Biochemist: The target is a GST N-terminal domain-containing protein from Alveolata.

Its sequence is: MQSLQFCAMARLFLAALLCTQGAVSGALLSRNAAFQPGLENMPSGSPRLYGYEHSHYTLRCRMVLGLKRIPYRMIWVAEDDAETPTNLVGKKITPIMEIPGEGAMCESLDIIERLEGDGKFGPRLLKQKTDRSDIDAWIKKLSIPMRNLGRPRYIRSSVLPEFHSSSARQRFVTTHPLPFPDSGKTLSKADWAQLAPEERVRVYDHYWDKSAELLEEMNEVLQQGEGLIDSADAVSPHGLSFDDVFFYSRMRGISLIKGLKMPPSLDAYLNKMAEKSDVPLLNQMAL

The starting 89-residue minibinder is: MKVTKIYLKINDLGILQIFVEYENGTVRLLPPLKARDDDYDDDDLYDKFVKILKDFANLELTEEQAKKIIEKAREKEVFKKVVVDVEEL

Structure prediction before any mutation:
């Protein structure tokens, strides 16, 4: 994460630089850009949040905006759109928050601190993170089948806006390795990107075709989490906190996977947090 | 809260992506629909669109309104957005 310091500093320097250099490819942006609703109807001073529907880092920011009932405009960026993020903060990164009169900033936790830090957006709402190593271990086990079930689903049906074009879907596949079926080996991003496109697609198709087996594996691990969630209102006993921001943002994406057997406590939590944060689950789009 | 705008785009797989904007400027992504150019039953598509807007956005459209909206999206090039002001329906 070499970019955290640069992202904070670069919004002052690189934003000015990008304003003077102009866009390289406006036609490419118009073909590959995610669907962006018009901006003319926003309340003055409202934030704009640029990001991906699937990204847990974007979801952290959406959760805080929703929990605090801050009106904002979500702008979905295409997976192959490097120009929009680069024009705003000097590199291809999301989430990006833009507040009129304050410019653009990146890094999800810095964005959240801006929303909580000085009272402009209401009083601080979130308690500090606690040590939930039990949840961390459970999520680590889940992360493998989540990746193997989730990534093929992102590009298979294009239901999420960042994947709307074949270029965006190809970009994602090129930059997101999956383990080879025979060896279980995952190549570096560089080596994976050098494969023939057909090879990357073949690996993705394998995991799509293996969904029933992977669902059994994921459902077994999901059940191991029963009892870890304190209540539907908060994942930890001390109440609503950064524990919830990290937990819901990581788990929300499983709702895109059809056929999961949700533990009752997780199901209750996800539904309640979707309502509280105004970050809906994806069940209506599940595949 | 009332929906004030509907945004539509058809992508390269023939998927109609649907967003709604509420009066406070908030935008919500709704379930997409398959909107192929000649193999899909248009009446079924219009009925599904009406149901999605009712169920997920609390916006009741007539089938004729749904037809006008969807056909406006079909007239656009792939990836071009259509914006519909609800008060003009």
């Amino acid at each position: 994460m070499q970019s955290l310091q640069f992202c904070a500093m670069a919004r002052l320097f690189l934003a000015a630089l990008l304003c003077t250099q102009g866009a390289v490819s406006g036609a490419l942006l118009s073909r590959n850009a995610a669907f962006q609703p018009g901006l003319e109807n926003m309340p003055s001073g409202s934030p704009r949040l640029y990001g991906y529907e699937h990204s847990h880092y974007t979801l952290r920011c959406r959760m805080v905006l929703g929990l605090k009932r801050i009106p904002y405009r979500m702008i979905w960026v295409a997976e192959d759109d490097a120009e929009t993020p680069t024009n705003l903060v000097g590199k291809k990164i999301t989430p990006i928050m833009e507040i009129p009169g304050e410019g653009a900033m990146c890094e999800s936790l810095d964005i959240i601190e801006r929303l909580e830090g000085d009272g402009k957006f209401g009083p601080r709402l979130l308690k500090q993170k606690t040590d939930r190593s039990d949840i961390d271990a459970w999520i680590k086990k889940l992360s493998i089948p989540m990746r193997n079930l989730g990534r093929p689903r992102y590009i298979r049906s294009s239901v999420l806006p960042e994947f709307h074009s074949s270029s965006a879907r190809q970009r994602f596949v090129t930059t997101h390795p999956l383990p080879f079926p025979d060896s279980g080996k995952t190549l570096s991003k560089a080596d994976w990107a050098q494969l023939a496109p057909e090879e990357r697609v073949r690996v993705y198709d394998h995991y799509w075709d293996k969904s029933a087996e992977l669902l059994e594996e994921m459902n077994e691990v999901l059940q191991q989490g029963e009892g870890l969630i304190d209540s539907a209102d908060a994942v930890s006993p001390h109440g609503l906190s950064f524990d919830d921001v990290f937990f819901y943002s990581r788990m929300r994406g499983i709702s895109l996977i059809k056929g999961l057997k949700m533990p009752p406590s997780l199901d209750a939590y996800l539904n309640k947090m979707a309502e509280k944060s105004d970050v809906p689950l994806l069940n209506q789009m599940a595949l | 809260m009332k929906v004030t705008k509907i945004y539509l785009k058809i992508n390269d797989l023939g998927i109609l992506q649907i967003f709604v904007e509420y009066e406070n400027g908030t935008v919500r992504l709704l379930p997409p629909l398959k909107a192929r150019d000649d193999d899909y039953d248009d009446d079924d598509l219009y009925d599904k669109f009406v149901k999605i807007l009712k169920d997920f956005a609390n916006l009741e459209l007539t089938e004729e309104q749904a037809k006008k909206i969807i056909e406006k999206a079909r007239e656009k090039e792939v990836f071009k957005k259509v914006v519909v002001d609800v008060e003009e329906l």

Where do they meet?

Structural biologist: The binder's strands and loops cover a nonpolar target patch formed by Trp76, Val159, Pro161 and Met285, bordered by Arg73, His164, Arg169 and Asp278. All structures and binding outcomes here are computed estimates, not measurements.

Biochemist: What does p.Leu13Arg do?

Structural biologist: Leu13, in a binder loop, rests against target Arg169. The edited design is predicted to bind more tightly and becomes the working design. Arg13 hydrogen-bonds to the target backbone at Ile155 and Arg156 and lies against Ser158, which probably outweighs repulsion from Arg169.

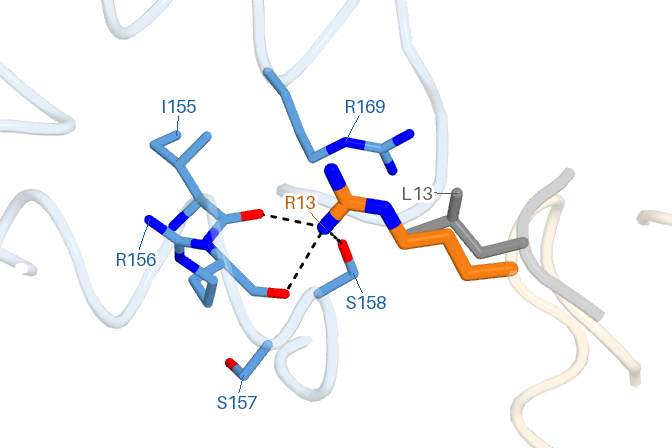
The p.Leu13Arg edit, with the old side chain gray, the new one orange, and target residues including Ile155, Arg156 and Arg169 blue. Only one of the repeated predictions is pictured each time, with dashes for its possible hydrogen bonds; the text goes by what most predictions agree on, which may be fewer bonds.

Biochemist: And p.Pro32Arg + p.Phe56Lys?

Structural biologist: Binder loop residue Pro32 touches target Val159 and Met285, while the binder's helical Phe56 meets target Gln284. This design is far inferior by the score. It cannot be placed reliably on the target; putting charges at formerly nonpolar contacts may be the cause.

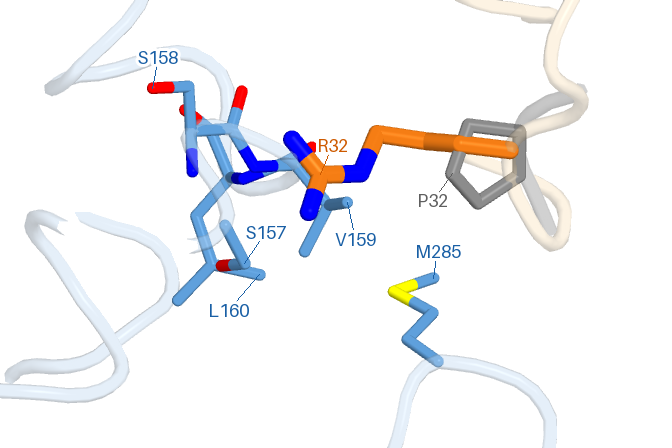
The p.Pro32Arg edit overlaid on the working design's pose, near target Val159 and Met285.

Biochemist: What about p.Tyr7Leu + p.Asp12Tyr + p.Ile15Tyr?

Structural biologist: On the binder's strands, Tyr7 contacts target Phe35 and Pro37, and Ile15 grazes target Ser157 through Val159. Between them, Asp12 forms a salt bridge with target Arg169 and a hydrogen bond to Ser166's backbone. The combination is expected to hurt greatly. No dependable pose emerges. Losing the aspartate could matter, but no edit is isolated.

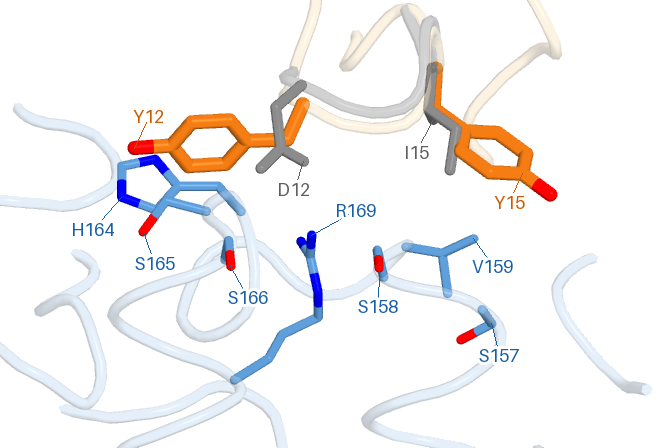
The p.Asp12Tyr + p.Ile15Tyr edits overlaid on the working design's pose, near target Val159, Ser166 and Arg169.

Biochemist: How does p.Asp12Glu fare?

Structural biologist: Besides those polar bonds, binder Asp12 leans on target Ser165. With glutamate, the design is predicted to bind much more weakly. Glu12 keeps these interactions and adds a hydrogen bond to target Ser166, so the contacts don't explain the drop. Perhaps the extra length strains the loop.

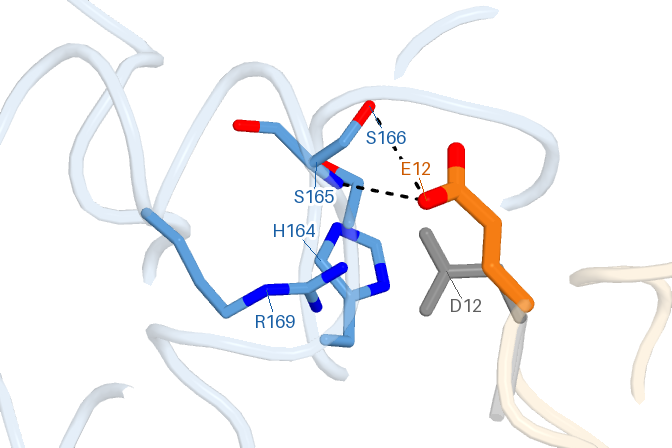
The p.Asp12Glu edit beside target Ser165, Ser166 and Arg169.

Biochemist: And p.Leu30Trp?

Structural biologist: Binder loop residue Leu30 only brushes target Met285. The edit is expected to hurt. Tryptophan makes the same marginal contact despite its bulk, leaving the reason unclear.

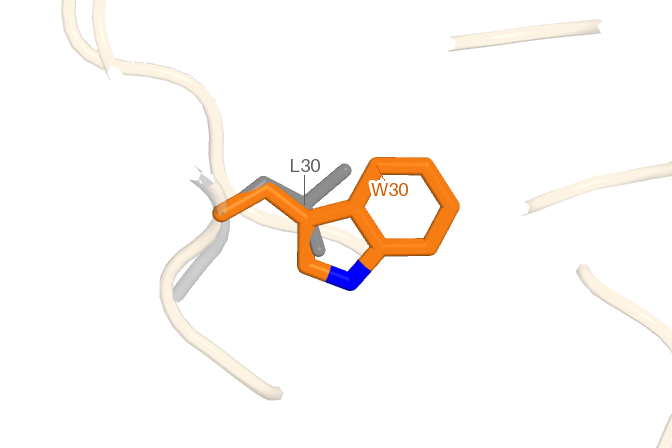
The p.Leu30Trp edit, with no target residue near enough to draw.

Biochemist: What happens with p.Phe19Trp + p.Phe56Tyr?

Structural biologist: Phe19, on the binder's second strand, sits against target Phe35, Trp76 and Pro161; binder Phe56 meets target Gln284. Predicted binding is essentially unchanged, so the working design stays. Both new rings keep their partners, and Tyr56 adds a hydrogen bond to target Gln284, suggesting that other aromatics fit here.

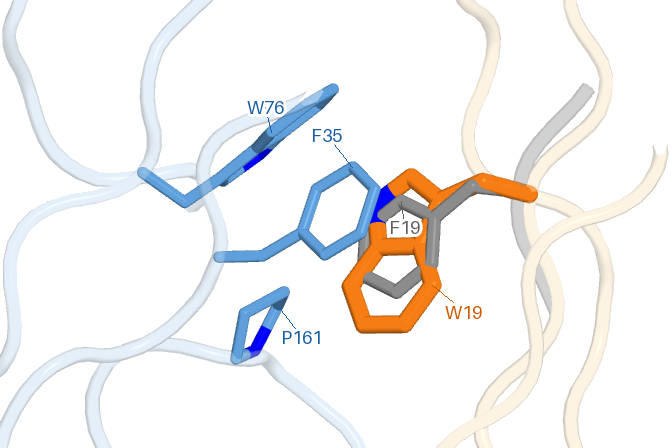
The p.Phe19Trp edit beside target Phe35, Trp76 and Pro161.

Biochemist: What about p.Asn11Lys?

Structural biologist: Asn11, ending the binder's first strand, hydrogen-bonds to the backbone of target Ser158 and touches His164. This design is far inferior by the score. Its placement is uncertain, but a long, charged lysine plausibly cannot reproduce the short amide's bonding geometry.

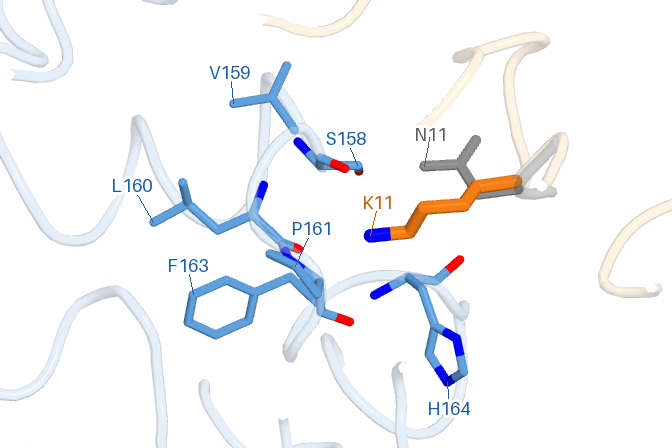
The p.Asn11Lys edit overlaid on the working design's pose, near target Ser158 and His164.

Biochemist: And p.Arg13Trp + p.Thr26Phe + p.Arg28Ile?

Structural biologist: Binder Arg13 bonds to the target backbone. On the binder's third strand, Thr26 skims target Pro71 and Tyr72, and Arg28 pairs with target Asp278. The design is predicted to bind far more weakly. Its contacts cannot be assigned reliably, though losing both arginines' polar interactions is a reasonable explanation.

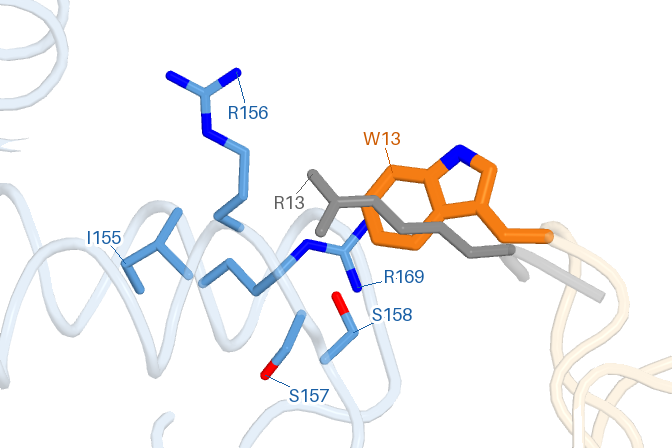
The p.Arg13Trp edit overlaid on the working design's pose, near target Ile155, Arg156 and Arg169.

Biochemist: What comes of p.Ile15Leu + p.Thr26Asp + p.Lys81Glu?

Structural biologist: Binder Ile15 and Thr26 make the light contacts already described, and loop residue Lys81 hydrogen-bonds to the backbone of target Gln36. Together the edits are expected to hurt. Leu15 settles against target Val159, and Glu81 keeps the backbone bond while touching target Phe35. However, Asp26 lies near target Asp278, where repulsion may outweigh any gains.

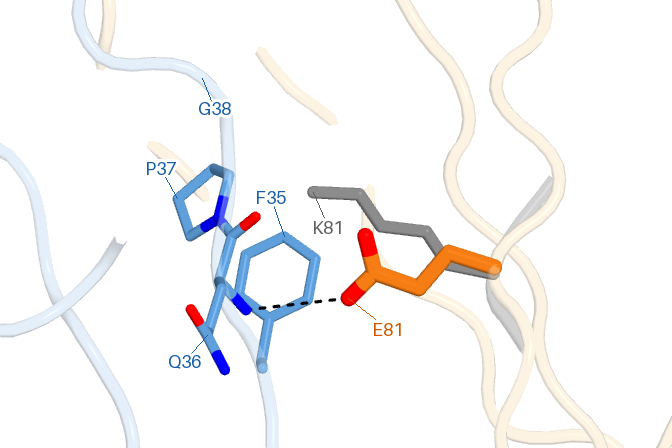
The p.Lys81Glu edit beside target Phe35 and Gln36.

Biochemist: How about p.Lys9Tyr + p.Lys48Glu?

Structural biologist: Lys9, on the binder's first strand, hydrogen-bonds to the backbone of target Ala34; Lys48, in the binder's helix, has no lasting target contact. The pair is superior by the score and joins Arg13 in the working design. Tyr9 lies against target Phe35 and His164 and hydrogen-bonds to the histidine, while nearby contacts rearrange. Glu48 finds no steady partner, so tyrosine seems the likelier contributor, though neither edit is isolated.

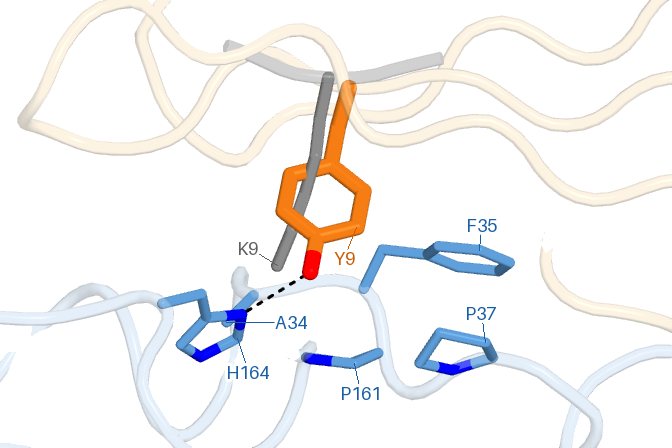
The p.Lys9Tyr edit beside target Ala34, Phe35 and His164.

Biochemist: And p.Ile15Leu + p.Tyr22Arg + p.Val83Thr?

Structural biologist: All three lie on binder strands. Ile15 grazes target Ser157 and Ser158, Tyr22 has no consistent partner, and Val83 just reaches target Glu40. This design is predicted to bind more tightly and becomes the working design. Leu15 contacts target Val159, Arg22 forms a salt bridge with target Asp278, and Thr83 makes no stable contact. Leu15 also appeared in the inferior design containing Asp26, so the charge near target Asp278 may be what distinguishes them.

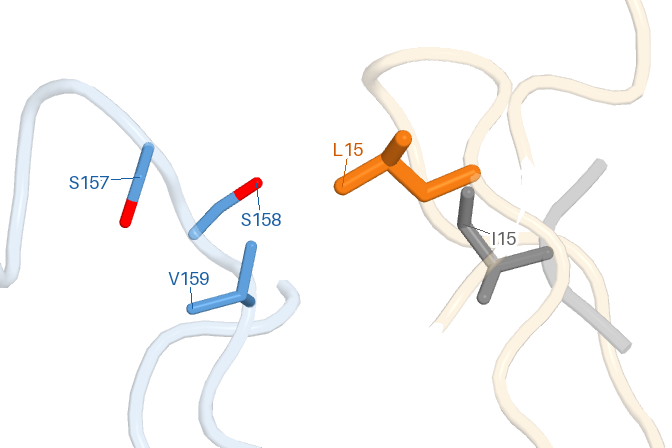
The p.Ile15Leu edit beside target Ser157, Ser158 and Val159.

Biochemist: What does p.Leu29Phe do?

Structural biologist: Leu29, on the binder's third strand, nestles among target Glu53, Trp76, Pro161 and Met285. The design is level by the score, and the edit is not kept. Phenylalanine trades target Glu53 for Leu160 and retains the rest, so either hydrophobic side chain apparently fits.

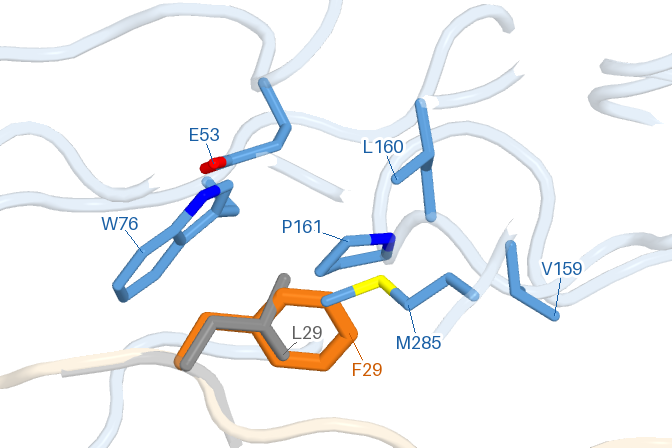
The p.Leu29Phe edit beside target Trp76, Leu160, Pro161 and Met285.

Biochemist: What about p.Lys5Tyr + p.Gln17Met + p.Lys81Pro?

Structural biologist: On the binder's strands, Lys5 brushes target Asn41 and Gln17 hydrogen-bonds to target Val159's backbone. Binder Lys81 now only skims target Ala33 and Gln36. Predicted binding hardly moves, and the working design stands. Tyr5 rests on target Asn41, Met17 meets target Pro161, and Pro81 has no steady contact. Added packing may offset the lost backbone bond.

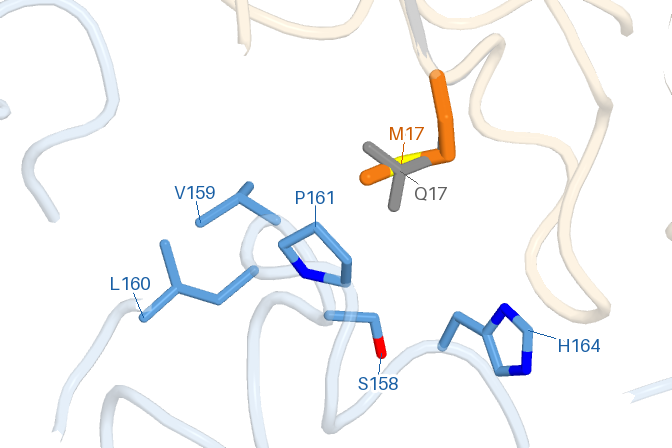
The p.Gln17Met edit beside target Val159 and Pro161.

Biochemist: And p.Arg13Gln + p.Glu21Trp + p.Pro32Leu?

Structural biologist: In the binder, Arg13 bonds to target Ile155 and Arg156, strand residue Glu21 pairs with target Arg73, and Pro32 touches target Val159 and Met285. These edits are expected to hurt badly. Gln13 bonds to target Ser158 instead, Trp21 meets target Glu40, and Leu32 keeps proline's partners. Losing the arginine's bonds and the salt bridge probably contributes, as may packing lost at binder Tyr7, Leu15 and Leu29.

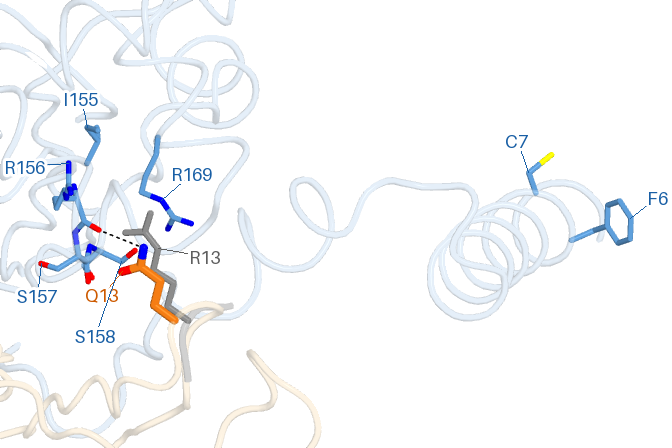
The p.Arg13Gln edit beside target Ile155, Arg156, Ser157 and Ser158.

Biochemist: How does p.Gln17Met + p.Thr26Ser fare?

Structural biologist: Binder Gln17 bonds to target Val159's backbone, and binder Thr26 now rests on target Pro71. The pair is expected to make little difference and is not kept. Met17 again exchanges a hydrogen bond for contact with target Pro161, perhaps an even trade, while Ser26 merely grazes target Tyr72.

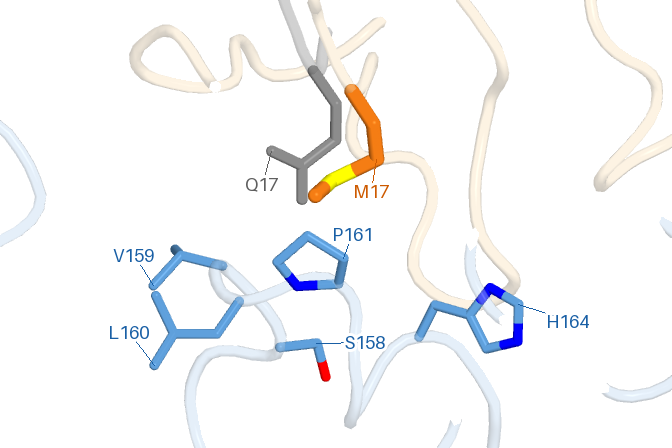
The p.Gln17Met edit near target Val159, Leu160 and Pro161.

Biochemist: Which design is best overall?

Structural biologist: The one carrying p.Lys9Tyr + p.Leu13Arg + p.Ile15Leu + p.Tyr22Arg + p.Lys48Glu + p.Val83Thr. It is predicted to bind far more tightly than the starting design, with a confidently modelled interface.

Its sequence is: MKVTKIYLYINDRGLLQIFVERENGTVRLLPPLKARDDDYDDDDLYDEFVKILKDFANLELTEEQAKKIIEKAREKEVFKKVTVDVEEL

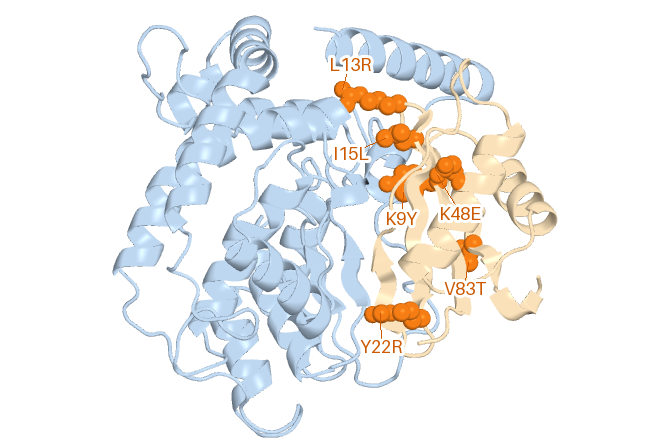
The whole final complex, with the target pale blue, the binder pale orange, and side chains that differ from the start as orange spheres.

Biochemist: So what does this target want from a binder?

Structural biologist: The predictions favor a precise polar segment on the binder: Asn11 bonding to target Ser158, the short Asp12 pairing with target Arg169, and Arg13 reaching the target backbone. They favor hydrophobic side chains at binder positions 19 and 29, over target Trp76 and Pro161, with some latitude in size.

Combined edits suggest, less firmly, that the binder benefits from Tyr9 against target His164, Leu15 and Pro32 against target Val159, Glu21 opposite target Arg73, an aromatic at position 56, and arginines at 22 and 28 beside target Asp278.

The predictions disfavor lysine at binder position 11, tryptophan at 30, and probably an acid near target Asp278. They also strongly disfavor glutamate at binder position 12, where keeping the charge and contacts is not enough.